Changing a minibinder against a Clostridium GyrI-like protein

The target is a GyrI-like small molecule binding domain-containing protein from Clostridium.

Target sequence: MRSINVYKEIVFSNLIKISLNGCKDDIIPEVKSFYSCLKEKGIDTYPQIATNKMVKSVNDVSVEESEIYVVSSEDGLKKVEGLYKTYEELMWENVVMLEYNGVLLEFQNAVKELKQYIEKNNMKTISGFYTYIPHEIKGSDIFSRKIDMNCFVKIEQE

Starting binder sequence: MSNLEKAQQAVRLFNHLLAAADDYNASKSKKRRKAIKKYMQYVVRQLQGLGITLKQILDVIDKHNQ

Structure prediction before any mutation:
Amino acid sequence: MRSINVYKEIVFSNLIKISLNGCKDDIIPEVKSFYSCLKEKGIDTYPQIATNKMVKSVNDVSVEESEIYVVSSEDGLKKVEGLYKTYEELMWENVVMLEYNGVLLEFQNAVKELKQYIEKNNMKTISGFYTYIPHEIKGSDIFSRKIDMNCFVKIEQE
Amino acid sequence: MSNLEKAQQAVRLFNHLLAAADDYNASKSKKRRKAIKKYMQYVVRQLQGLGITLKQILDVIDKHNQ
């Protein structure tokens, strides 16, 4: 099941953020370190918002920007004070969002539908595409079962 | 690797793979097509490392190209 909706605003509370810049081989270990740190402190890594953006590509060399936000609690923010960027509240304005419940393998084809919707409606994106994973993904064979995932992007206000 | 990490990597890798497929289909240069194909093969191997079968990967590409 999938739907595309436009929101004037979406609001998240108590976010813990890591920002990374580099090639994928540099980013992956830092992401693992971030999750390990949170788990050591008893902070759940769900819900999560993430984005990856290719910043520069010359021939076969690429540099990516990666942002990961973990939605936590006031207590979670206190536990990471001084270690990571935190937000008591973060608002994304003028968002178009794909709300997806389906097989993970089909998610990027659903994201293509979101991009087609944006183009058809003459919207101008002003951010990278964010992926929202609201719930822990449990069990094995996660690629063949239905999960909840959203994809959203900020659009320019006319 | 946790399920969260697998899901994140799958989303990222498919995004790169499908963008590369678009570049491949749009390119007229044999040199660029060969380079893109080599990159796509590398990404496919990474996806297979997550436990995704080649058939599953090719099915995703086929749907994207429709």

Every structure and effect on binding described here is a computer prediction, not a measurement.

Problem: With the starting design as the incumbent, is predicted binding diminished in the variant carrying the binder changes p.Ala7Trp and p.Ile52Tyr?

Solution: Yes, greatly diminished, with no reliable bound arrangement predicted. Binder Ala7, in helix 1, grazes target Leu104, Ile137 and Ile142, while binder Ile52, in a loop, rests on target Leu105 and Phe143. These hydrophobic surroundings may lack room for one or both aromatic rings.

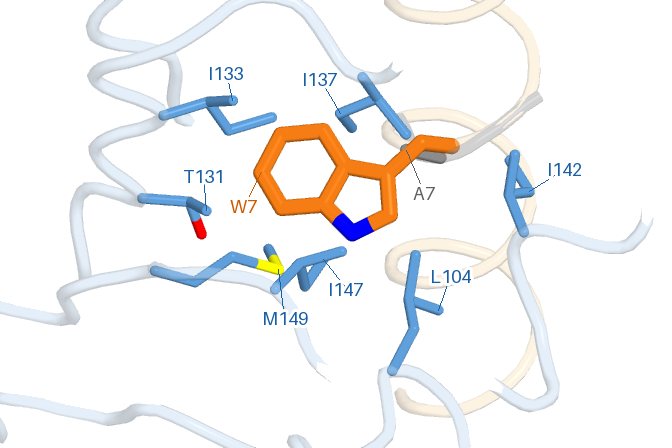
p.Ala7Trp overlaid on the incumbent's pose near target Leu104, Ile137 and Ile142, with the old side chain gray, the new one orange and target residues blue. In every panel, a dashed line is a polar contact in that particular model; the text goes by what most predictions agree on, which may be fewer bonds.

Problem: Suppose someone swaps in p.Val60Ala and p.Lys63Glu. Would that be an upgrade for binding?

Solution: No, a large predicted downgrade, leaving the pose uncertain. In helix 3, binder Val60 touches target Leu105, and binder Lys63 forms a salt bridge with target Glu106. Alanine offers less hydrophobic surface and glutamate would face a like charge, so either could be responsible.

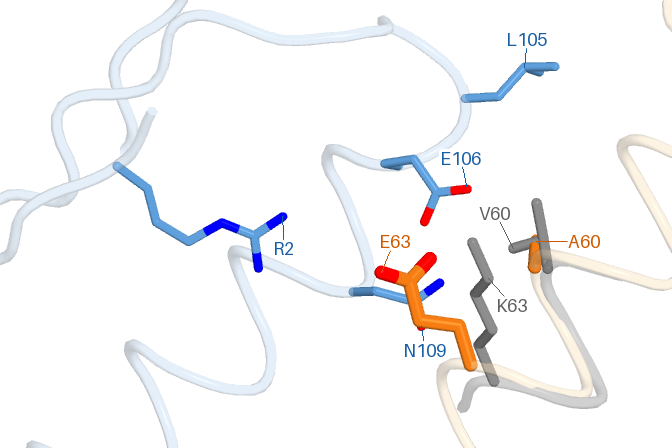
p.Val60Ala and p.Lys63Glu overlaid near target Leu105, Glu106 and Asn109.

Problem: Compared with the incumbent, does the p.Asn3Ser and p.Gln8Ser version have improved binding?

Solution: No, predicted binding declines sharply, and no dependable pose emerges. In helix 1, binder Asn3 hydrogen-bonds to the backbone of target Ile137 and Gly139, and binder Gln8 to target Tyr35 and Gln48. Serine is also polar, but may be too short to replace these amides.

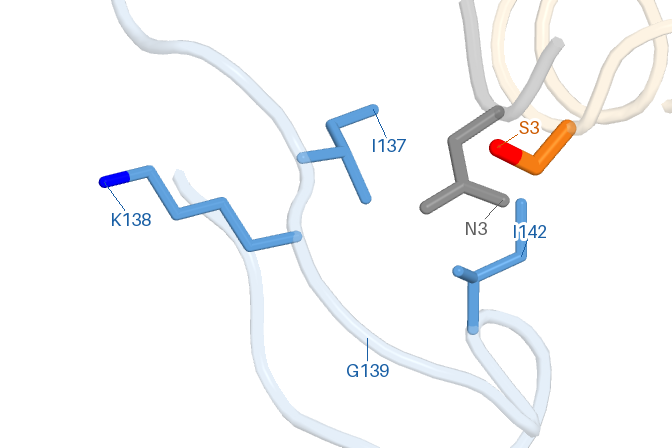
p.Asn3Ser overlaid near target Ile137, Gly139 and Ile142.

Problem: Are p.Lys63Leu and p.His64Phe likely to make the binder stickier toward the target?

Solution: No, it is predicted to be far less sticky, with its placement unresolved. Binder Lys63 pairs with target Glu106, and binder His64 makes backbone hydrogen bonds with target Asn109 and Lys112. Hydrophobic side chains probably suit this polar patch poorly, and leucine cannot keep the salt bridge.

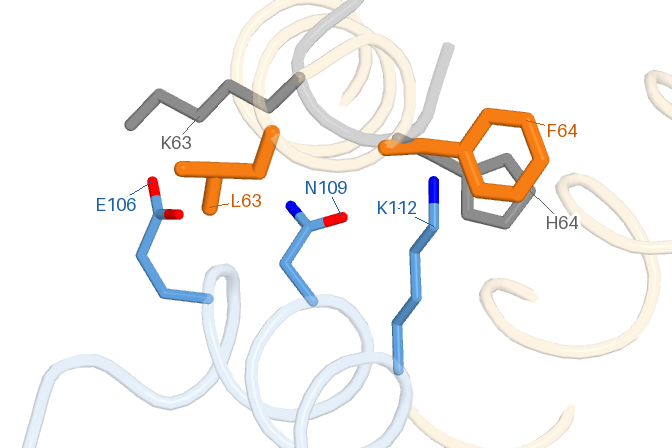
p.Lys63Leu and p.His64Phe overlaid near target Glu106, Asn109 and Lys112.

Problem: Is binding to the target diminished in the p.His16Leu and p.Ala19Gln variant?

Solution: No, predicted binding is enhanced, and this variant becomes the incumbent. In helix 1, binder His16 only brushes target Met54 and Glu64, whereas leucine settles against both. Binder Gln19 reaches target Met54, where alanine has no lasting contact. Covering that hydrophobic methionine plausibly helps, though neither change is tested alone. Elsewhere, binder Leu4 and Gln8 gain contact with target Ile133, while binder Glu5 loses its salt bridge to target Lys32.

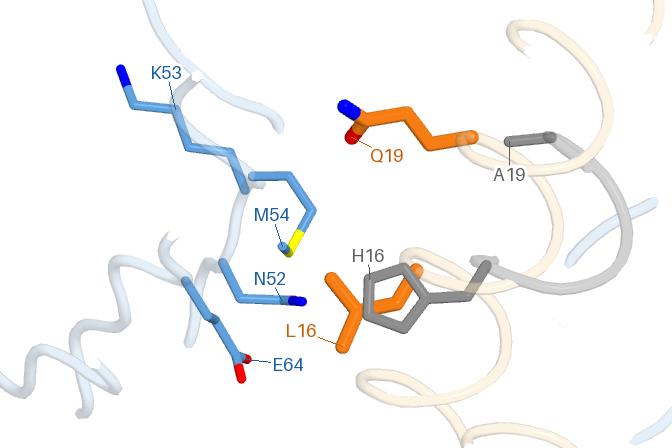
p.His16Leu and p.Ala19Gln beside target Asn52, Met54 and Glu64.

Problem: Suppose someone swaps in p.Asn3Leu and p.Lys6Val. Would that be an upgrade?

Solution: No, a steep downgrade in modelled binding, without a trustworthy pose. Leucine's side chain cannot reproduce the hydrogen bonds from binder Asn3 to the target backbone. Binder Lys6 lies against target Ile142, which the shorter, less helix-friendly valine may not reach.

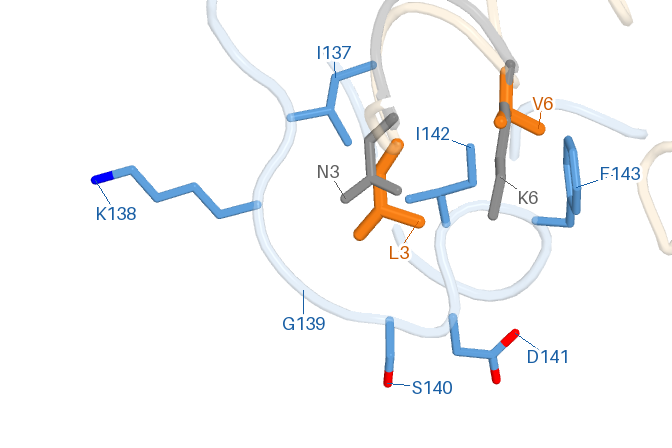
p.Asn3Leu and p.Lys6Val overlaid near target Ile137, Gly139 and Ile142.

Problem: Against the incumbent, has binding improved in the p.Glu5Pro and p.Phe14Ser version?

Solution: No, computed binding has declined greatly, and the binder's position is unclear. Binder Glu5 contacts target Tyr35, and binder Phe14 covers target Leu105 and Gln108. Serine gives up that broad aromatic surface, while proline could disturb the start of helix 1.

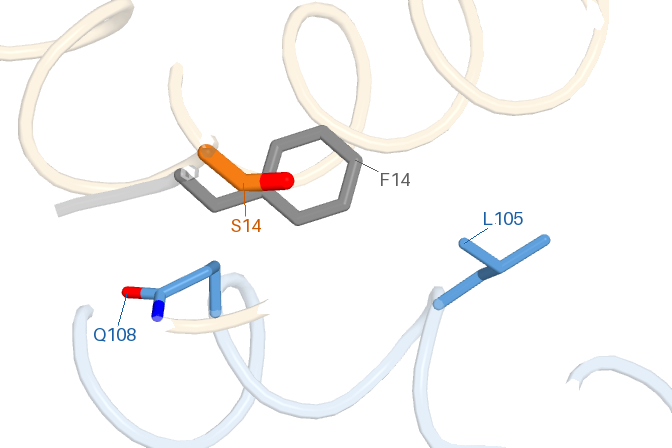
p.Phe14Ser overlaid near target Leu105 and Gln108.

Problem: Are p.Ala7Glu and p.Gln8Glu likely to make the binder stickier?

Solution: No, it is expected to be much less sticky, and no convincing complex is modelled. Binder Ala7 faces target Leu104, Ile133, Ile137 and Ile142, probably a costly place to bury a charge. Binder Gln8 hydrogen-bonds to target Gln48, and glutamate lacks its amide donor.

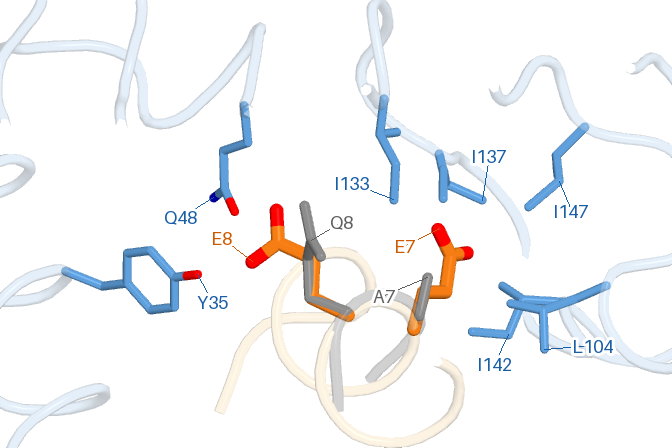
p.Ala7Glu and p.Gln8Glu overlaid near target Gln48, Leu104 and Ile133.

Problem: Is binding diminished in the p.Leu4Phe and p.Glu5Arg variant?

Solution: Yes, severely so in the prediction, which settles on no clear pose. Binder Leu4, in helix 1, nestles against target Tyr46, Gln48 and Ile133, where a rigid ring may fit badly. Arginine also reverses the charge of binder Glu5 beside target Tyr35, and the two effects cannot be separated.

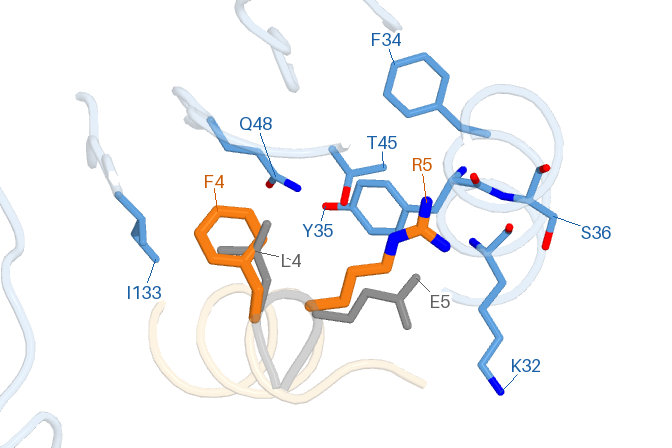
p.Leu4Phe and p.Glu5Arg overlaid near target Tyr35, Gln48 and Ile133.

Problem: Suppose someone swaps in p.Tyr42Trp and p.Ile52Val. Would that be an upgrade for binding?

Solution: Yes, a predicted upgrade, and both changes join Leu16 and Gln19 in the incumbent. In helix 2, binder Tyr42 hardly reaches target Asp26, whereas the larger tryptophan lies against it. Binder Val52 keeps isoleucine's contact with target Phe143 but gives up target Leu105. The added ring surface may explain the gain, though the changes arrive together.

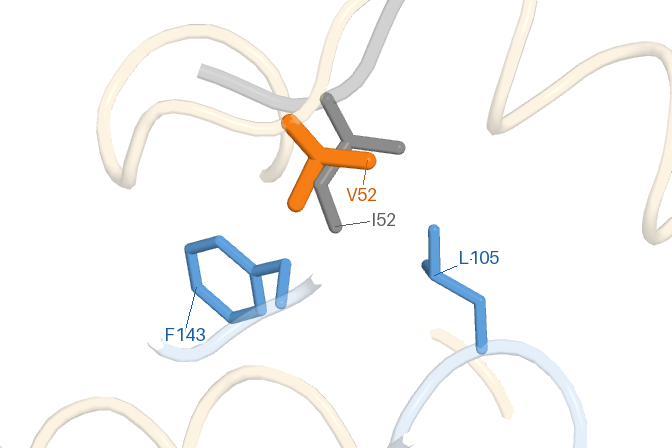
p.Ile52Val beside target Leu105 and Phe143.

Problem: Compared with the incumbent, does the p.Gln9Glu and p.Ala35Gly version bind better?

Solution: No, predicted binding declines. Binder position 9 trades contact with target Ile28 for a salt bridge to target Lys24, but the pose shifts, separating binder Leu4 from target Ile133 and breaking the salt bridge binder Glu5 now makes with target Lys39. Binder position 35 has no persistent contact either way, though glycine may loosen helix 2. A new salt bridge need not bring a net gain.

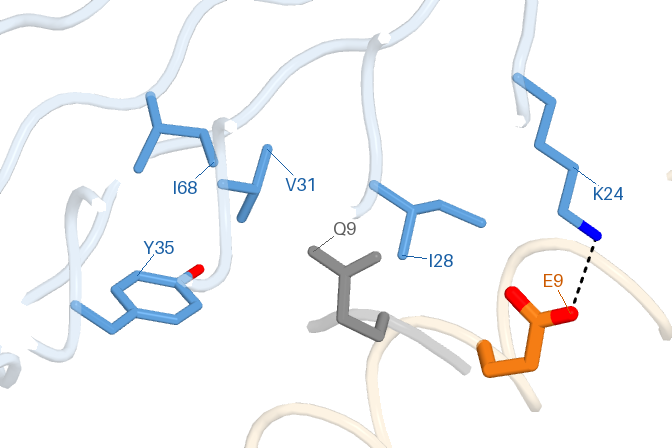
p.Gln9Glu beside target Lys24 and Ile28.

Problem: Are p.Leu4Val and p.Gln56Glu likely to make the binder stickier?

Solution: No, far less sticky by prediction, with no secure placement. Valine may be too short to fill the space binder Leu4 occupies by target Tyr46 and Ile133. In helix 3, binder Gln56 leans on target Leu105, a nonpolar neighbor that offers nothing to a new charge.

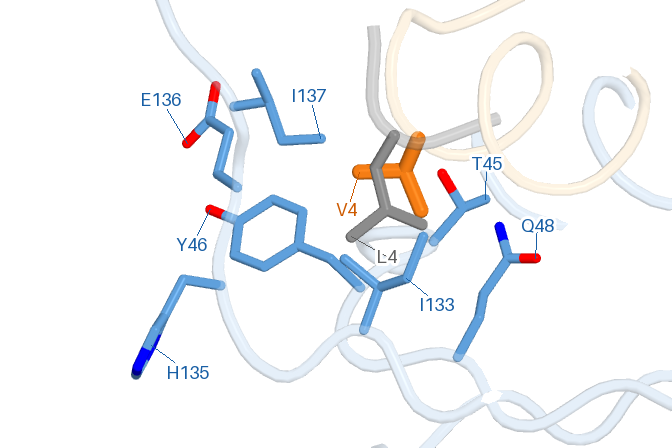
p.Leu4Val overlaid near target Tyr46, Gln48 and Ile133.

Problem: Is binding diminished in the p.Gln8Leu and p.Arg12Tyr variant?

Solution: Yes, modelled binding is diminished. Binder Leu8 still touches target Gln48 and Ile133, but lacks glutamine's hydrogen bonds to the backbone of target Gln48 and Thr131. Binder Tyr12 hydrogen-bonds to target Glu64, but forfeits arginine's salt bridges with target Asp26 and Glu64. Packing apparently does not make up for the lost polar pairings.

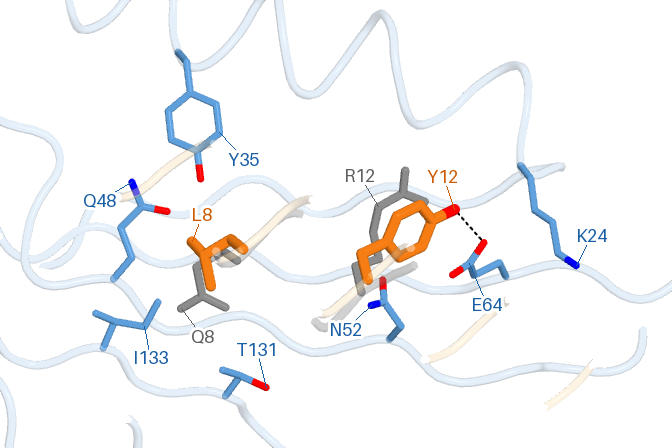
p.Gln8Leu and p.Arg12Tyr beside target Gln48, Glu64 and Thr131.

Problem: Suppose someone swaps in p.Asn3Ser and p.Leu4Tyr. Would that be an upgrade?

Solution: No, a major predicted downgrade. Binder Ser3 keeps the hydrogen bond to target Gly139 but loses target Ile137 and Ile142. Binder Tyr4 retains target Tyr46 but loses target Gln48 and Ile133, and binder Glu5 lets go of target Lys39. The start of helix 1 seems to lose much of its hold.

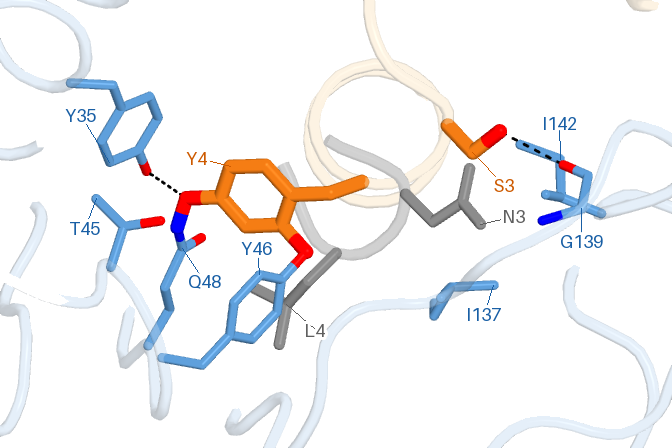
p.Asn3Ser and p.Leu4Tyr beside target Tyr46, Ile137 and Gly139.

Problem: Relative to the incumbent, has binding improved with p.Leu4Phe and p.Val11Ser?

Solution: No, predicted binding has fallen a long way, leaving the pose in doubt. Binder Val11 sits against target Leu104, Phe107 and Thr131, a largely hydrophobic site that probably disfavors serine. Phenylalanine at binder position 4 may again be the wrong shape.

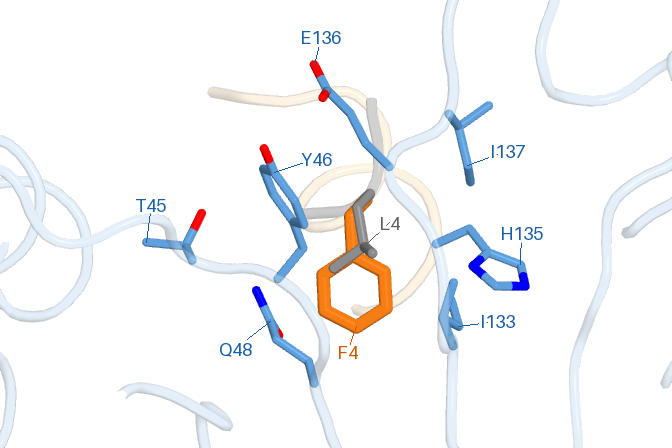
p.Leu4Phe overlaid near target Tyr46, Gln48 and Ile133.

Problem: Are p.Leu16Arg and p.Gly51Ile likely to make the binder stickier?

Solution: No, it is computed to be much less sticky and cannot be placed reliably. Arginine might pair with target Glu64, but could sacrifice the fit of binder Leu16 against target Met54. Binder Gly51 skims target Phe143 from a loop that may need glycine's flexibility or small size.

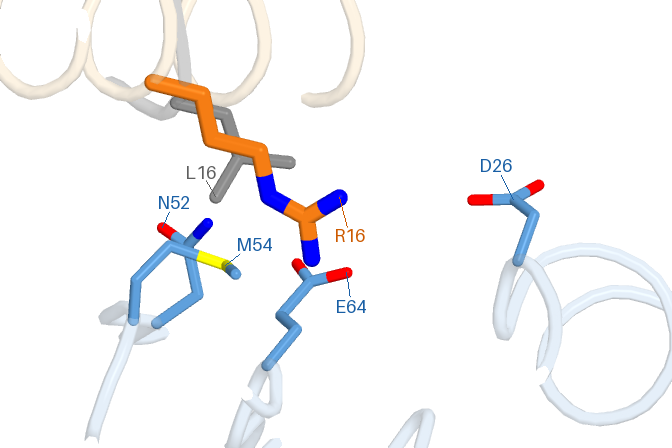
p.Leu16Arg overlaid near target Asp26, Met54 and Glu64.

Problem: Is binding diminished in the p.Gln19Ala and p.Val52Ile variant?

Solution: No, predicted binding is about the same, and the incumbent stays. Binder position 19 loses its hold on target Met54, while binder position 52 regains target Leu105. Both changes restore starting residues, hinting that binder Leu16 and Trp42 account for more of the earlier gains, although the reversions could also offset each other.

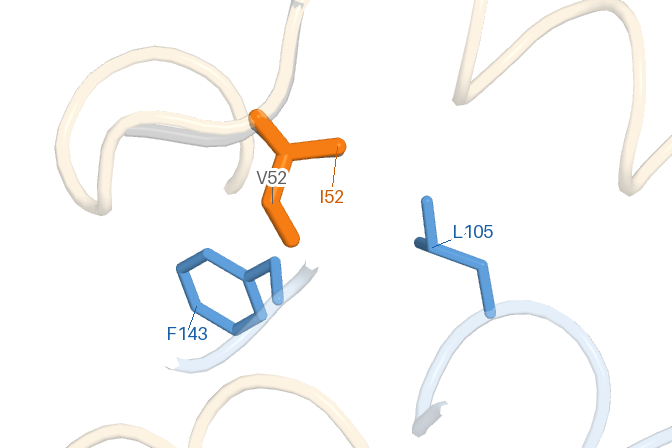
p.Val52Ile beside target Leu105 and Phe143.

The best design carries p.His16Leu, p.Ala19Gln, p.Tyr42Trp and p.Ile52Val. It is predicted to bind far better than the start, with a confidently modelled interface.

Final binder sequence: MSNLEKAQQAVRLFNLLLQAADDYNASKSKKRRKAIKKYMQWVVRQLQGLGVTLKQILDVIDKHNQ

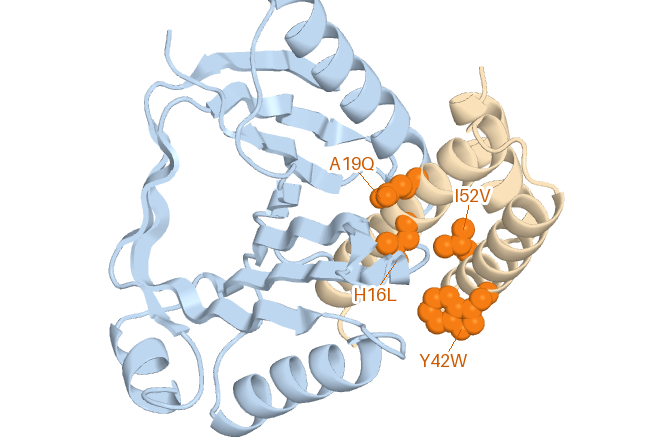
The whole final complex, with the target pale blue, the binder pale orange and side chains that differ from the start as orange spheres.

Because the changes come in pairs, preferences at single positions are inferences. The predictions favor an interface carried by binder helix 1. Binder Asn3 and Gln8 supply amides for the target backbone, Ala7 stays small, and Leu4, Val11 and Phe14 cover hydrophobic surface around target Ile133, Phe107 and Leu105. Charges are best kept complementary, with binder Glu5 facing target Lys39, binder Arg12 facing target Asp26 and Glu64, and binder Lys63 facing target Glu106.

The predictions also favor designs with leucine at binder position 16 against target Met54 and tryptophan at binder position 42 against target Asp26, while binder positions 19 and 52 appear more tolerant. In the binder, they argue against resizing Leu4, adding bulk or charge at position 7, replacing the hydrogen-bonding amides, turning hydrophobic contacts into serine, and giving up the salt bridges of Arg12 and Lys63.